Q: The target is a DUF3850 domain-containing protein from a Candidatus Woesearchaeota archaeon.

Target sequence: MFDVRYKGLRIEITLAACRESMSENIDLNDVVEILEDGYDCGTGKRKKGIVERCLRKGNKVFKTVVAQTSVRYLDGFQEDVWRLIHVGKFTYSRKHKRRE

Starting minibinder sequence: NEFSEEEMFRLIEIFAGPEGRQEMVELFERLLEAFKENGEHDDEEIREFERMIYNTMWYLFSFFRRMRKLLERLRKRKR

Folding the sequences together gives this model.
């Protein structure tokens, strides 16, 4: 469905984030799931309007970073959206920092 | 009148398969370049066209990827 929303705002993507999404095989539905069901995993020093969410699924952690921004269309209409900045996944591992 | 599973998997490979989605990215990049080179477009027009292209591609990728998951579940249930 082309009108998928998070907290009432549409999610849009740029080329860079689109390439990440396709490379990592993480689609729009996964992004919404991470945003809705995940946990805050930012450093706490993020800029205003930026949301970082993570979701653990098995031995992987999925992460998305979105920024609330305004889009102005050619007809003058203006809309607030979530712009997908980054999406990725990494293998979860209990930290056995070695050795040390 | 019968479900064409083969046709659906062909579409899935085009939009969501590893080779297909790379080709789609390259095709859409060329389409954007052609739009920039054809006509006198200002920065806002180019930005709007770029937004339309990449969001459309991403939504199609997402739709067909979900469709693949559904079809794979139906195969496991022997239907």
């Amino acid at each position: 469905m082309f009108d998928v929303r998070y907290k009432g705002l549409r999610i849009e993507i740029t080329l860079a984030a689109c390439r990440e999404s396709m490379s990592e095989n993480i689609d729009l539905n996964d992004v919404v799931e991470i945003l809705e069901d995940g946990y805050d995993c930012g450093t706490g020093k993020r800029k205003k309007g930026i949301v970082e969410r993570c979701l653990r699924k098995g031995n992987k952690v999925f992460k998305t970073v979105v920024a609330q921004t305004s889009v102005r269309y050619l007809d003058g209409f203006q809309e607030d959206v979530w712009r997908l900045i980054h999406v990725g996944k990494f293998t979860y591992s209990r930290k056995h920092k070695r050795r040390e | 009148n019968e479900f064409s599973e083969e046709e659906m998997f062909r579409l899935i490979e085009i939009f969501a398969g590893p080779e297909g989605r790379q080709e789609m990215v390259e095709l859409f990049e060329r389409l954007l370049e052609a739009f920039k080179e054809n006509g006198e477009h200002d920065d806002e027009e180019i930005r709007e066209f770029e937004r339309m292209i990449y969001n459309t591609m991403w939504y199609l990728f997402s739709f067909f990827r979900r469709m693949r998951k559904l079809l794979e579940r139906l195969r496991k249930r022997k239907r």

A: Every structure and binding outcome here is a prediction from a modelled interface, not a measurement.

Q: What does mutating binder Arg65 to Lys do?

A: It is predicted to be beneficial, and this mutant becomes the parent. From helix 3, lysine keeps arginine's salt bridges to target Asp27 and Asp30 and its hydrogen bond to the target Asn25 backbone, though not the bond to that residue's side chain. Elsewhere, binder Glu48 gains contact with target Tyr73. These small differences do not clearly explain the gain.

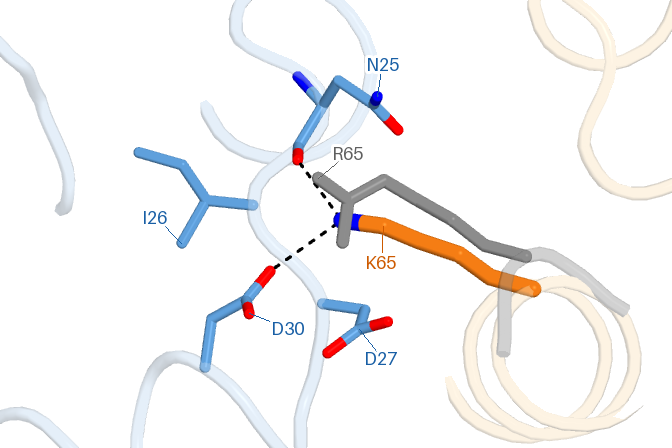
Binder Arg65 to Lys, with the old side chain gray, the new one orange, and target Asn25, Asp27 and Asp30 blue. These views use one predicted model apiece and draw its polar contacts as dashes; the text counts only contacts that most of the models share.

Q: What about Tyr59 to Phe, also in helix 3?

A: The mutation is predicted to be neutral, so the parent stays. Removing the hydroxyl costs a hydrogen bond to the target Ile11 backbone, while the ring still rests against target Leu28 and now meets Phe2. The bond may be worth little, or the new contact may offset it.

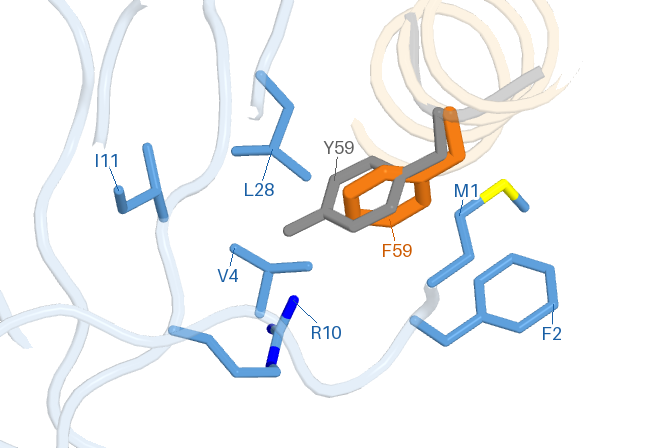
Binder Tyr59 to Phe, near target Phe2, Ile11 and Leu28.

Q: And Arg21 to Asn, in helix 2?

A: Predicted affinity is lower. Arginine lies against target Met22 and Asn25 and hydrogen-bonds to the Met22 backbone. Asparagine retains only the packing with Met22, probably because it is too short to do the rest. The parent keeps Arg21.

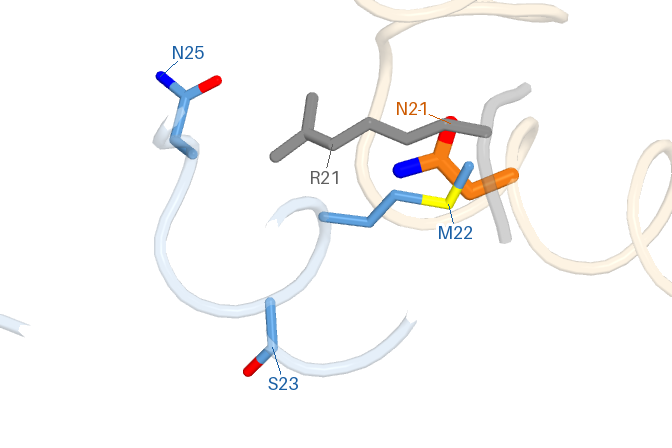
Binder Arg21 to Asn, beside target Met22, Ser23 and Asn25.

Q: How does Trp58 to Phe, in helix 3, fare?

A: Predicted binding is about the same, and the parent is unchanged. Phenylalanine gives up the hydrogen bond to target Ser21 and contact with Ile11 and Val31, but still sits among target Ile13, Leu28 and Leu84. A smaller aromatic ring appears sufficient for this largely hydrophobic patch.

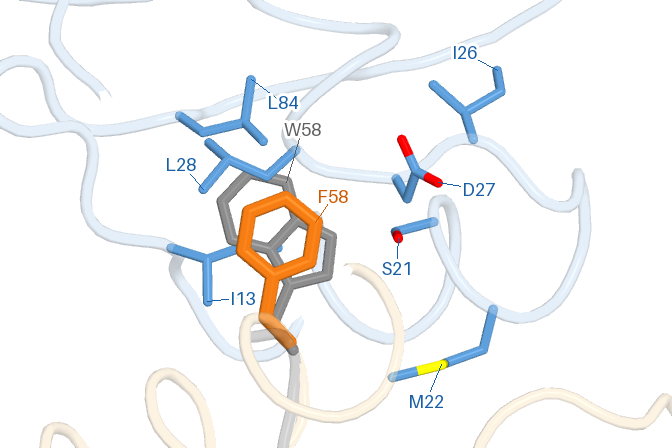
Binder Trp58 to Phe, among target Ile13, Ser21, Leu28 and Leu84.

Q: What happens with Arg21 to Tyr?

A: This mutant is predicted to bind worse and is set aside. The ring touches target Met22 but, like asparagine, loses the backbone hydrogen bond and the contact with target Asn25. Binder Phe61 also loses contact with target Asn25 and Ile26. Bulk apparently cannot replace a long, flexible hydrogen-bond donor.

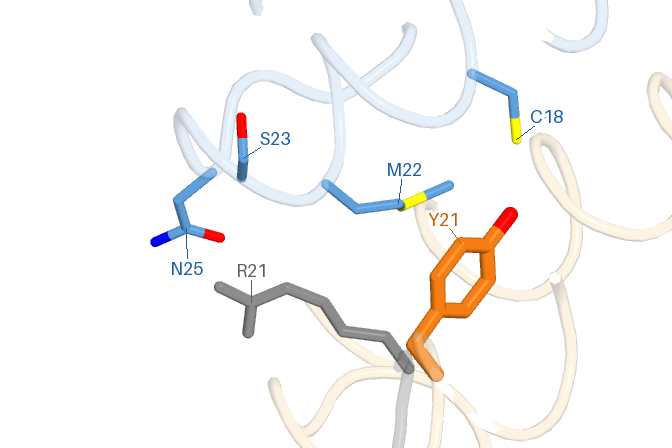
Binder Arg21 to Tyr, with target Cys18, Met22 and Asn25.

Q: Suppose helix 3 takes Arg51 to Tyr, Tyr54 to Arg and Phe61 to Met together?

A: That gives a large predicted loss. In the parent, Arg51 meets target Glu12 and Val71, Tyr54 meets target Leu15, and Phe61 covers target Met22 and Asn25 through Asp27. The mutant cannot be placed reliably on the target, so its contacts are unknown, and no mutation can be singled out.

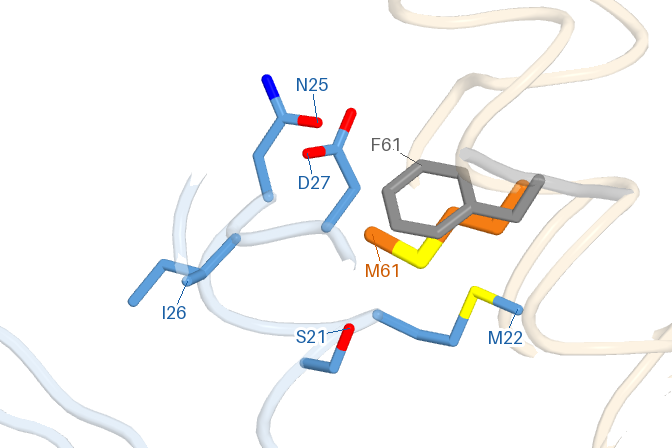
Binder Phe61 to Met, near target Met22, Asn25, Ile26 and Asp27.

Q: What about Tyr54 to Met, Trp58 to Leu and Arg66 to Tyr, along the same helix?

A: The combination is expected to reduce affinity greatly. Met54 reaches more of the target and Tyr66 keeps the contact with target Met1, but Leu58 holds only target Ile13 and Leu28 from tryptophan's broad footprint. Binder Asn55 and Tyr59 also lose their hydrogen bonds to the target backbone. An underfilled patch at position 58 is a plausible cause, though the mutations are not separated.

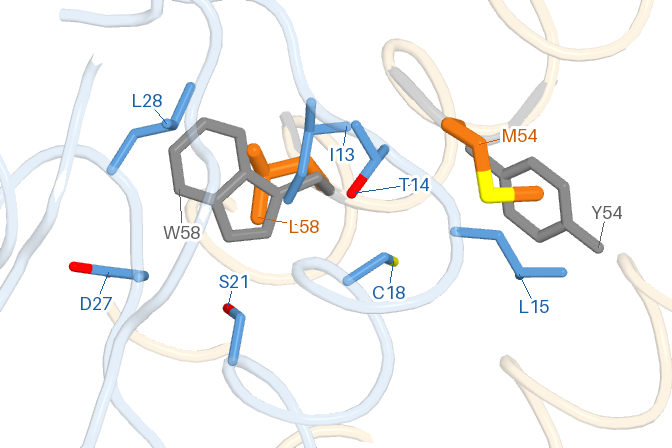
Binder Trp58 to Leu and Tyr54 to Met, with target Ile13, Leu15, Cys18 and Leu28.

Q: And Phe61 to Lys on its own?

A: It is predicted to be strongly deleterious, and no dependable bound arrangement emerges. The parent's ring lies across target Met22, Asn25, Ile26 and Asp27. A flexible, charged chain presumably cannot replace that flat surface, even with an aspartate nearby.

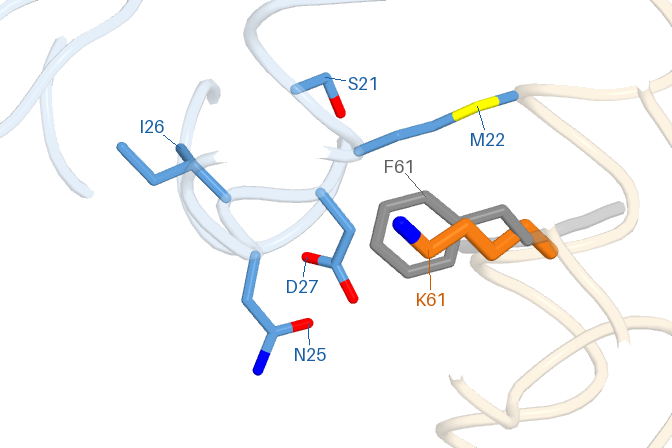
Binder Phe61 to Lys, beside target Met22, Asn25, Ile26 and Asp27.

Q: What comes of Gln22 to Asn in helix 2, with Glu48 to Tyr and Ser62 to Glu in helix 3?

A: Predicted affinity is much lower. Binder position 22 has little contact to lose, but Tyr48 forfeits the hydrogen bond to the target Leu74 backbone, and Glu62 the one to the target Leu28 backbone. Glu62 bonds to target Asn29 instead, while bringing its negative charge close to Asp27. Binder Arg21 also loses its contacts. Repulsion and lost bonds may both contribute.

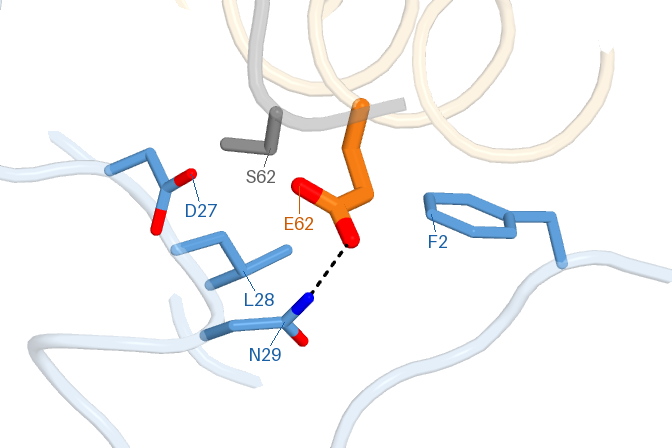
Binder Ser62 to Glu, near target Asp27, Leu28 and Asn29.

Q: How about Trp58 to Asn, Ser62 to Ala and Arg66 to Thr?

A: This mutant is predicted to bind far worse. Its placement is too uncertain to read contacts from. Chemically, Asn58 offers a small polar group to a hydrophobic patch, and Ala62 lacks serine's hydrogen-bonding hydroxyl. Either could matter, as could replacing Arg66, which touches target Met1.

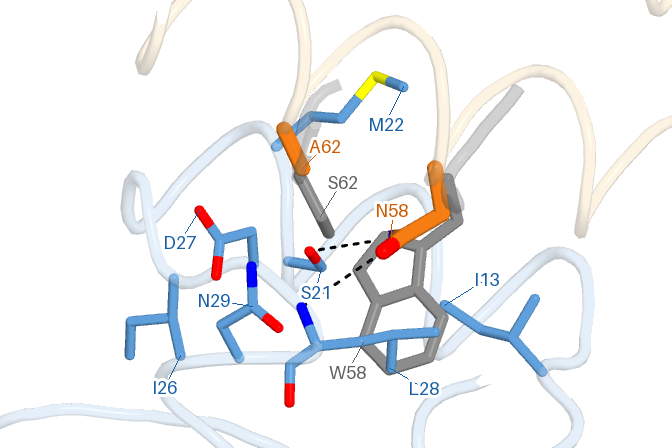
Binder Trp58 to Asn and Ser62 to Ala, with target Ile13, Asp27 and Leu28.

Q: What does Tyr54 to Trp do?

A: Expected affinity is essentially unchanged, so the parent still carries only Arg65 to Lys. Tryptophan keeps the contact with target Leu15 and extends to Thr14. The site seems to have room for a larger ring without rewarding it.

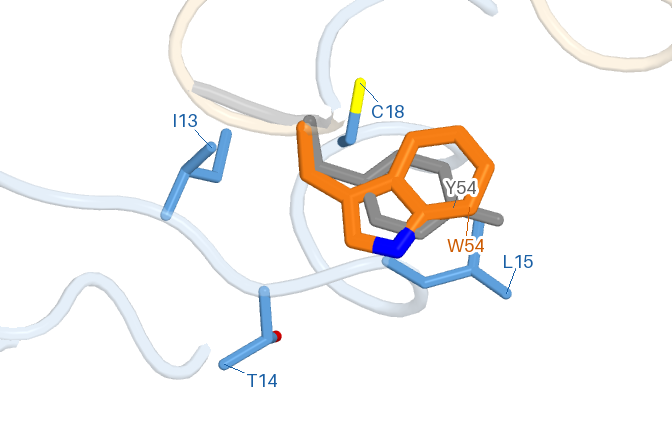
Binder Tyr54 to Trp, beside target Thr14 and Leu15.

Q: And Val25 to Phe in helix 2, with Met57 to Leu and Trp58 to Phe in helix 3?

A: Together they are expected to enhance affinity, and this mutant becomes the parent. Where valine touches only target Met22, Phe25 spreads across Leu15, Cys18, Arg19 and Met22 on the target helix. Leu57 preserves contact with target Met22, Phe58 occupies the hydrophobic patch, and binder Tyr54 now also reaches target Cys18. Since Trp58 to Phe alone is predicted to be neutral, the wider coverage by Phe25 is a likely explanation, but no mutant isolates it.

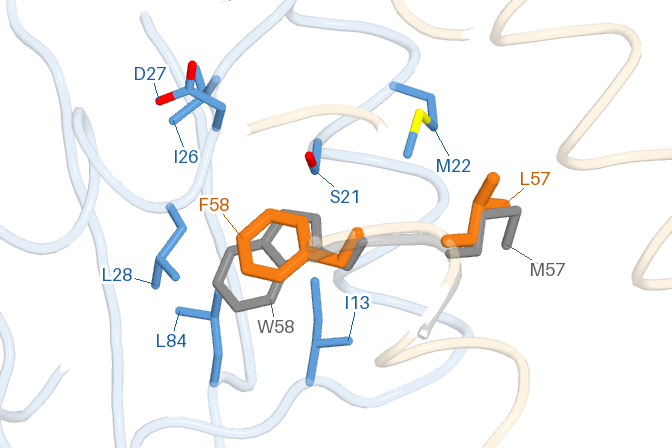
Binder Trp58 to Phe and Met57 to Leu, among target Ile13, Met22, Leu28 and Leu84.

Q: On that parent, what about Tyr59 to Glu?

A: The prediction is neutral, and tyrosine stays. Glutamate only grazes target Met1 and Phe2, giving up the ring's packing against Phe2 and Leu28 and the hydrogen bond to the Ile11 backbone. The contacts do not explain why this costs so little, but the result agrees with Tyr59 to Phe in suggesting that the bond is dispensable.

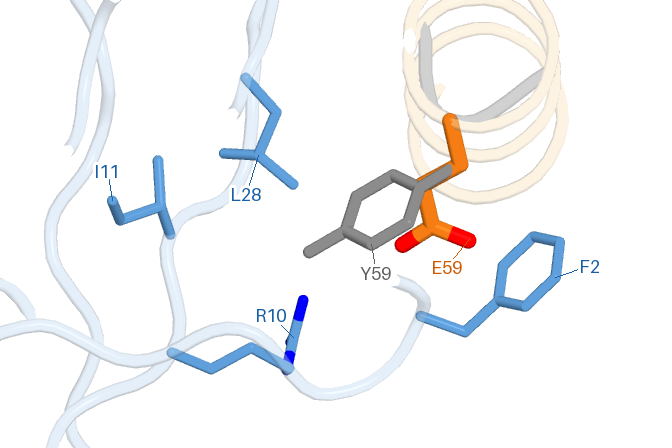
Binder Tyr59 to Glu, near target Phe2, Arg10, Ile11 and Leu28.

Q: How do Arg51 to Gln, Asn55 to Ser and Arg66 to Phe fare, all in helix 3?

A: The predicted loss is large. Gln51 trades the salt bridge with target Glu12 for hydrogen bonds to Glu12 and the Ile13 backbone. The shorter Ser55 loses asparagine's bond to that backbone and its packing against target Glu12, while Phe66 finds no lasting partner. A weaker hold on this target strand may be responsible, though each mutation's share is unknown.

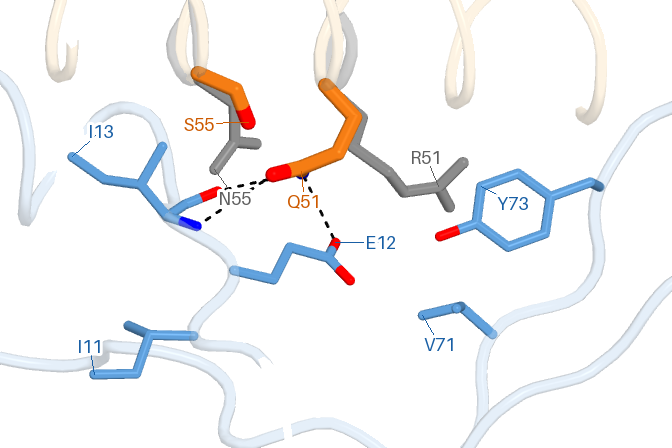
Binder Arg51 to Gln and Asn55 to Ser, with target Glu12, Ile13 and Val71.

Q: What about Glu48 to Asp, Glu50 to Leu and Tyr59 to Glu, in the same helix?

A: Binding is predicted to be far worse. Asp48 still touches target Leu74 but no longer hydrogen-bonds to its backbone. Leu50 loses a faint contact with target Leu15, and Glu59 meets only target Met1. Because Tyr59 to Glu alone is predicted to be neutral, suspicion falls on the shortened residue 48, although Leu50 or the combination could matter.

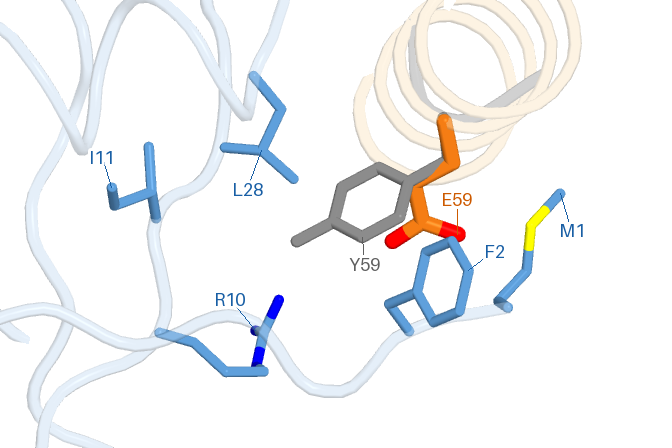
Binder Tyr59 to Glu, beside target Met1, Phe2, Ile11 and Leu28.

Q: And Glu45 to Lys, Leu57 to Tyr and Phe58 to His, also in helix 3?

A: These are predicted to be strongly deleterious together. Lys45 only brushes target Leu74, where glutamate rests against it, and Tyr57 adds contact with target Cys18. His58 hydrogen-bonds to target Ser21 but loses Leu84, and binder Tyr59 loses its bond to the target Ile11 backbone. A polar ring may suit the hydrophobic patch poorly, though the other mutations could contribute.

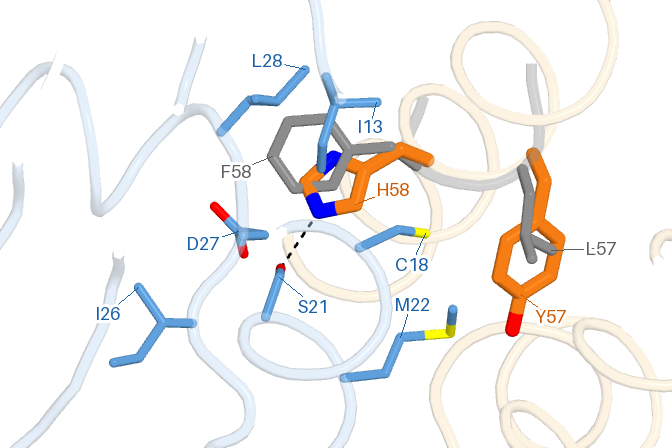
Binder Phe58 to His and Leu57 to Tyr, among target Ile13, Cys18, Ser21 and Met22.

Q: Which design is best overall?

A: It is the parent carrying Val25 to Phe, Met57 to Leu, Trp58 to Phe and Arg65 to Lys. It is predicted to bind far better than the starting design, and its interface is modelled with confidence.

Final sequence: NEFSEEEMFRLIEIFAGPEGRQEMFELFERLLEAFKENGEHDDEEIREFERMIYNTLFYLFSFFKRMRKLLERLRKRKR

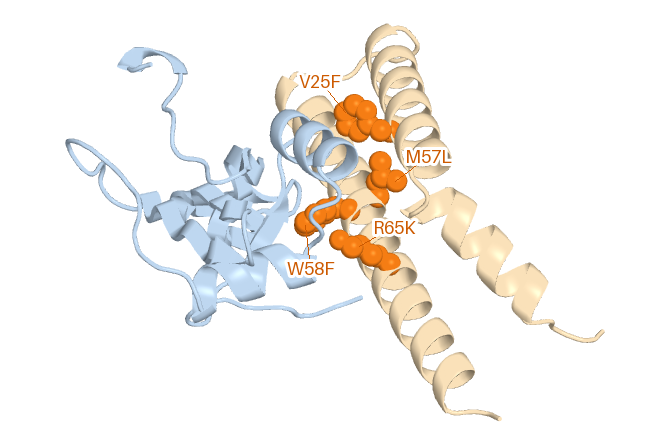
The final complex, with the target pale blue, the binder pale orange and side chains that differ from the start as orange spheres.

Q: What does this target want from a binder?

A: The predictions favor an aromatic center: Phe or Trp at binder position 58 against target Ile13, Leu28 and Leu84, and Phe61 over target Met22 and the following loop. Along the target helix from Leu15 to Met22, they favor Phe25 together with Leu57, and accept Tyr or Trp at 54.

Around that center, they favor polar side chains of suitable length to hydrogen-bond to the target backbone: binder Arg21 with target Met22 and, on the evidence of combined mutations only, binder Glu48, Asn55 and Ser62 with target Leu74, Ile13 and Leu28, respectively. Positive charges complement the target's acids, with binder Lys65 facing Asp27 and Asp30, and binder Arg51 facing Glu12. Position 59 is tolerant.

The predictions argue against lysine at 61 and asparagine or tyrosine at 21. Less certainly, they also disfavor small or polar residues at 58, shorter side chains at 48 and 55, and a negative charge at 62 beside target Asp27.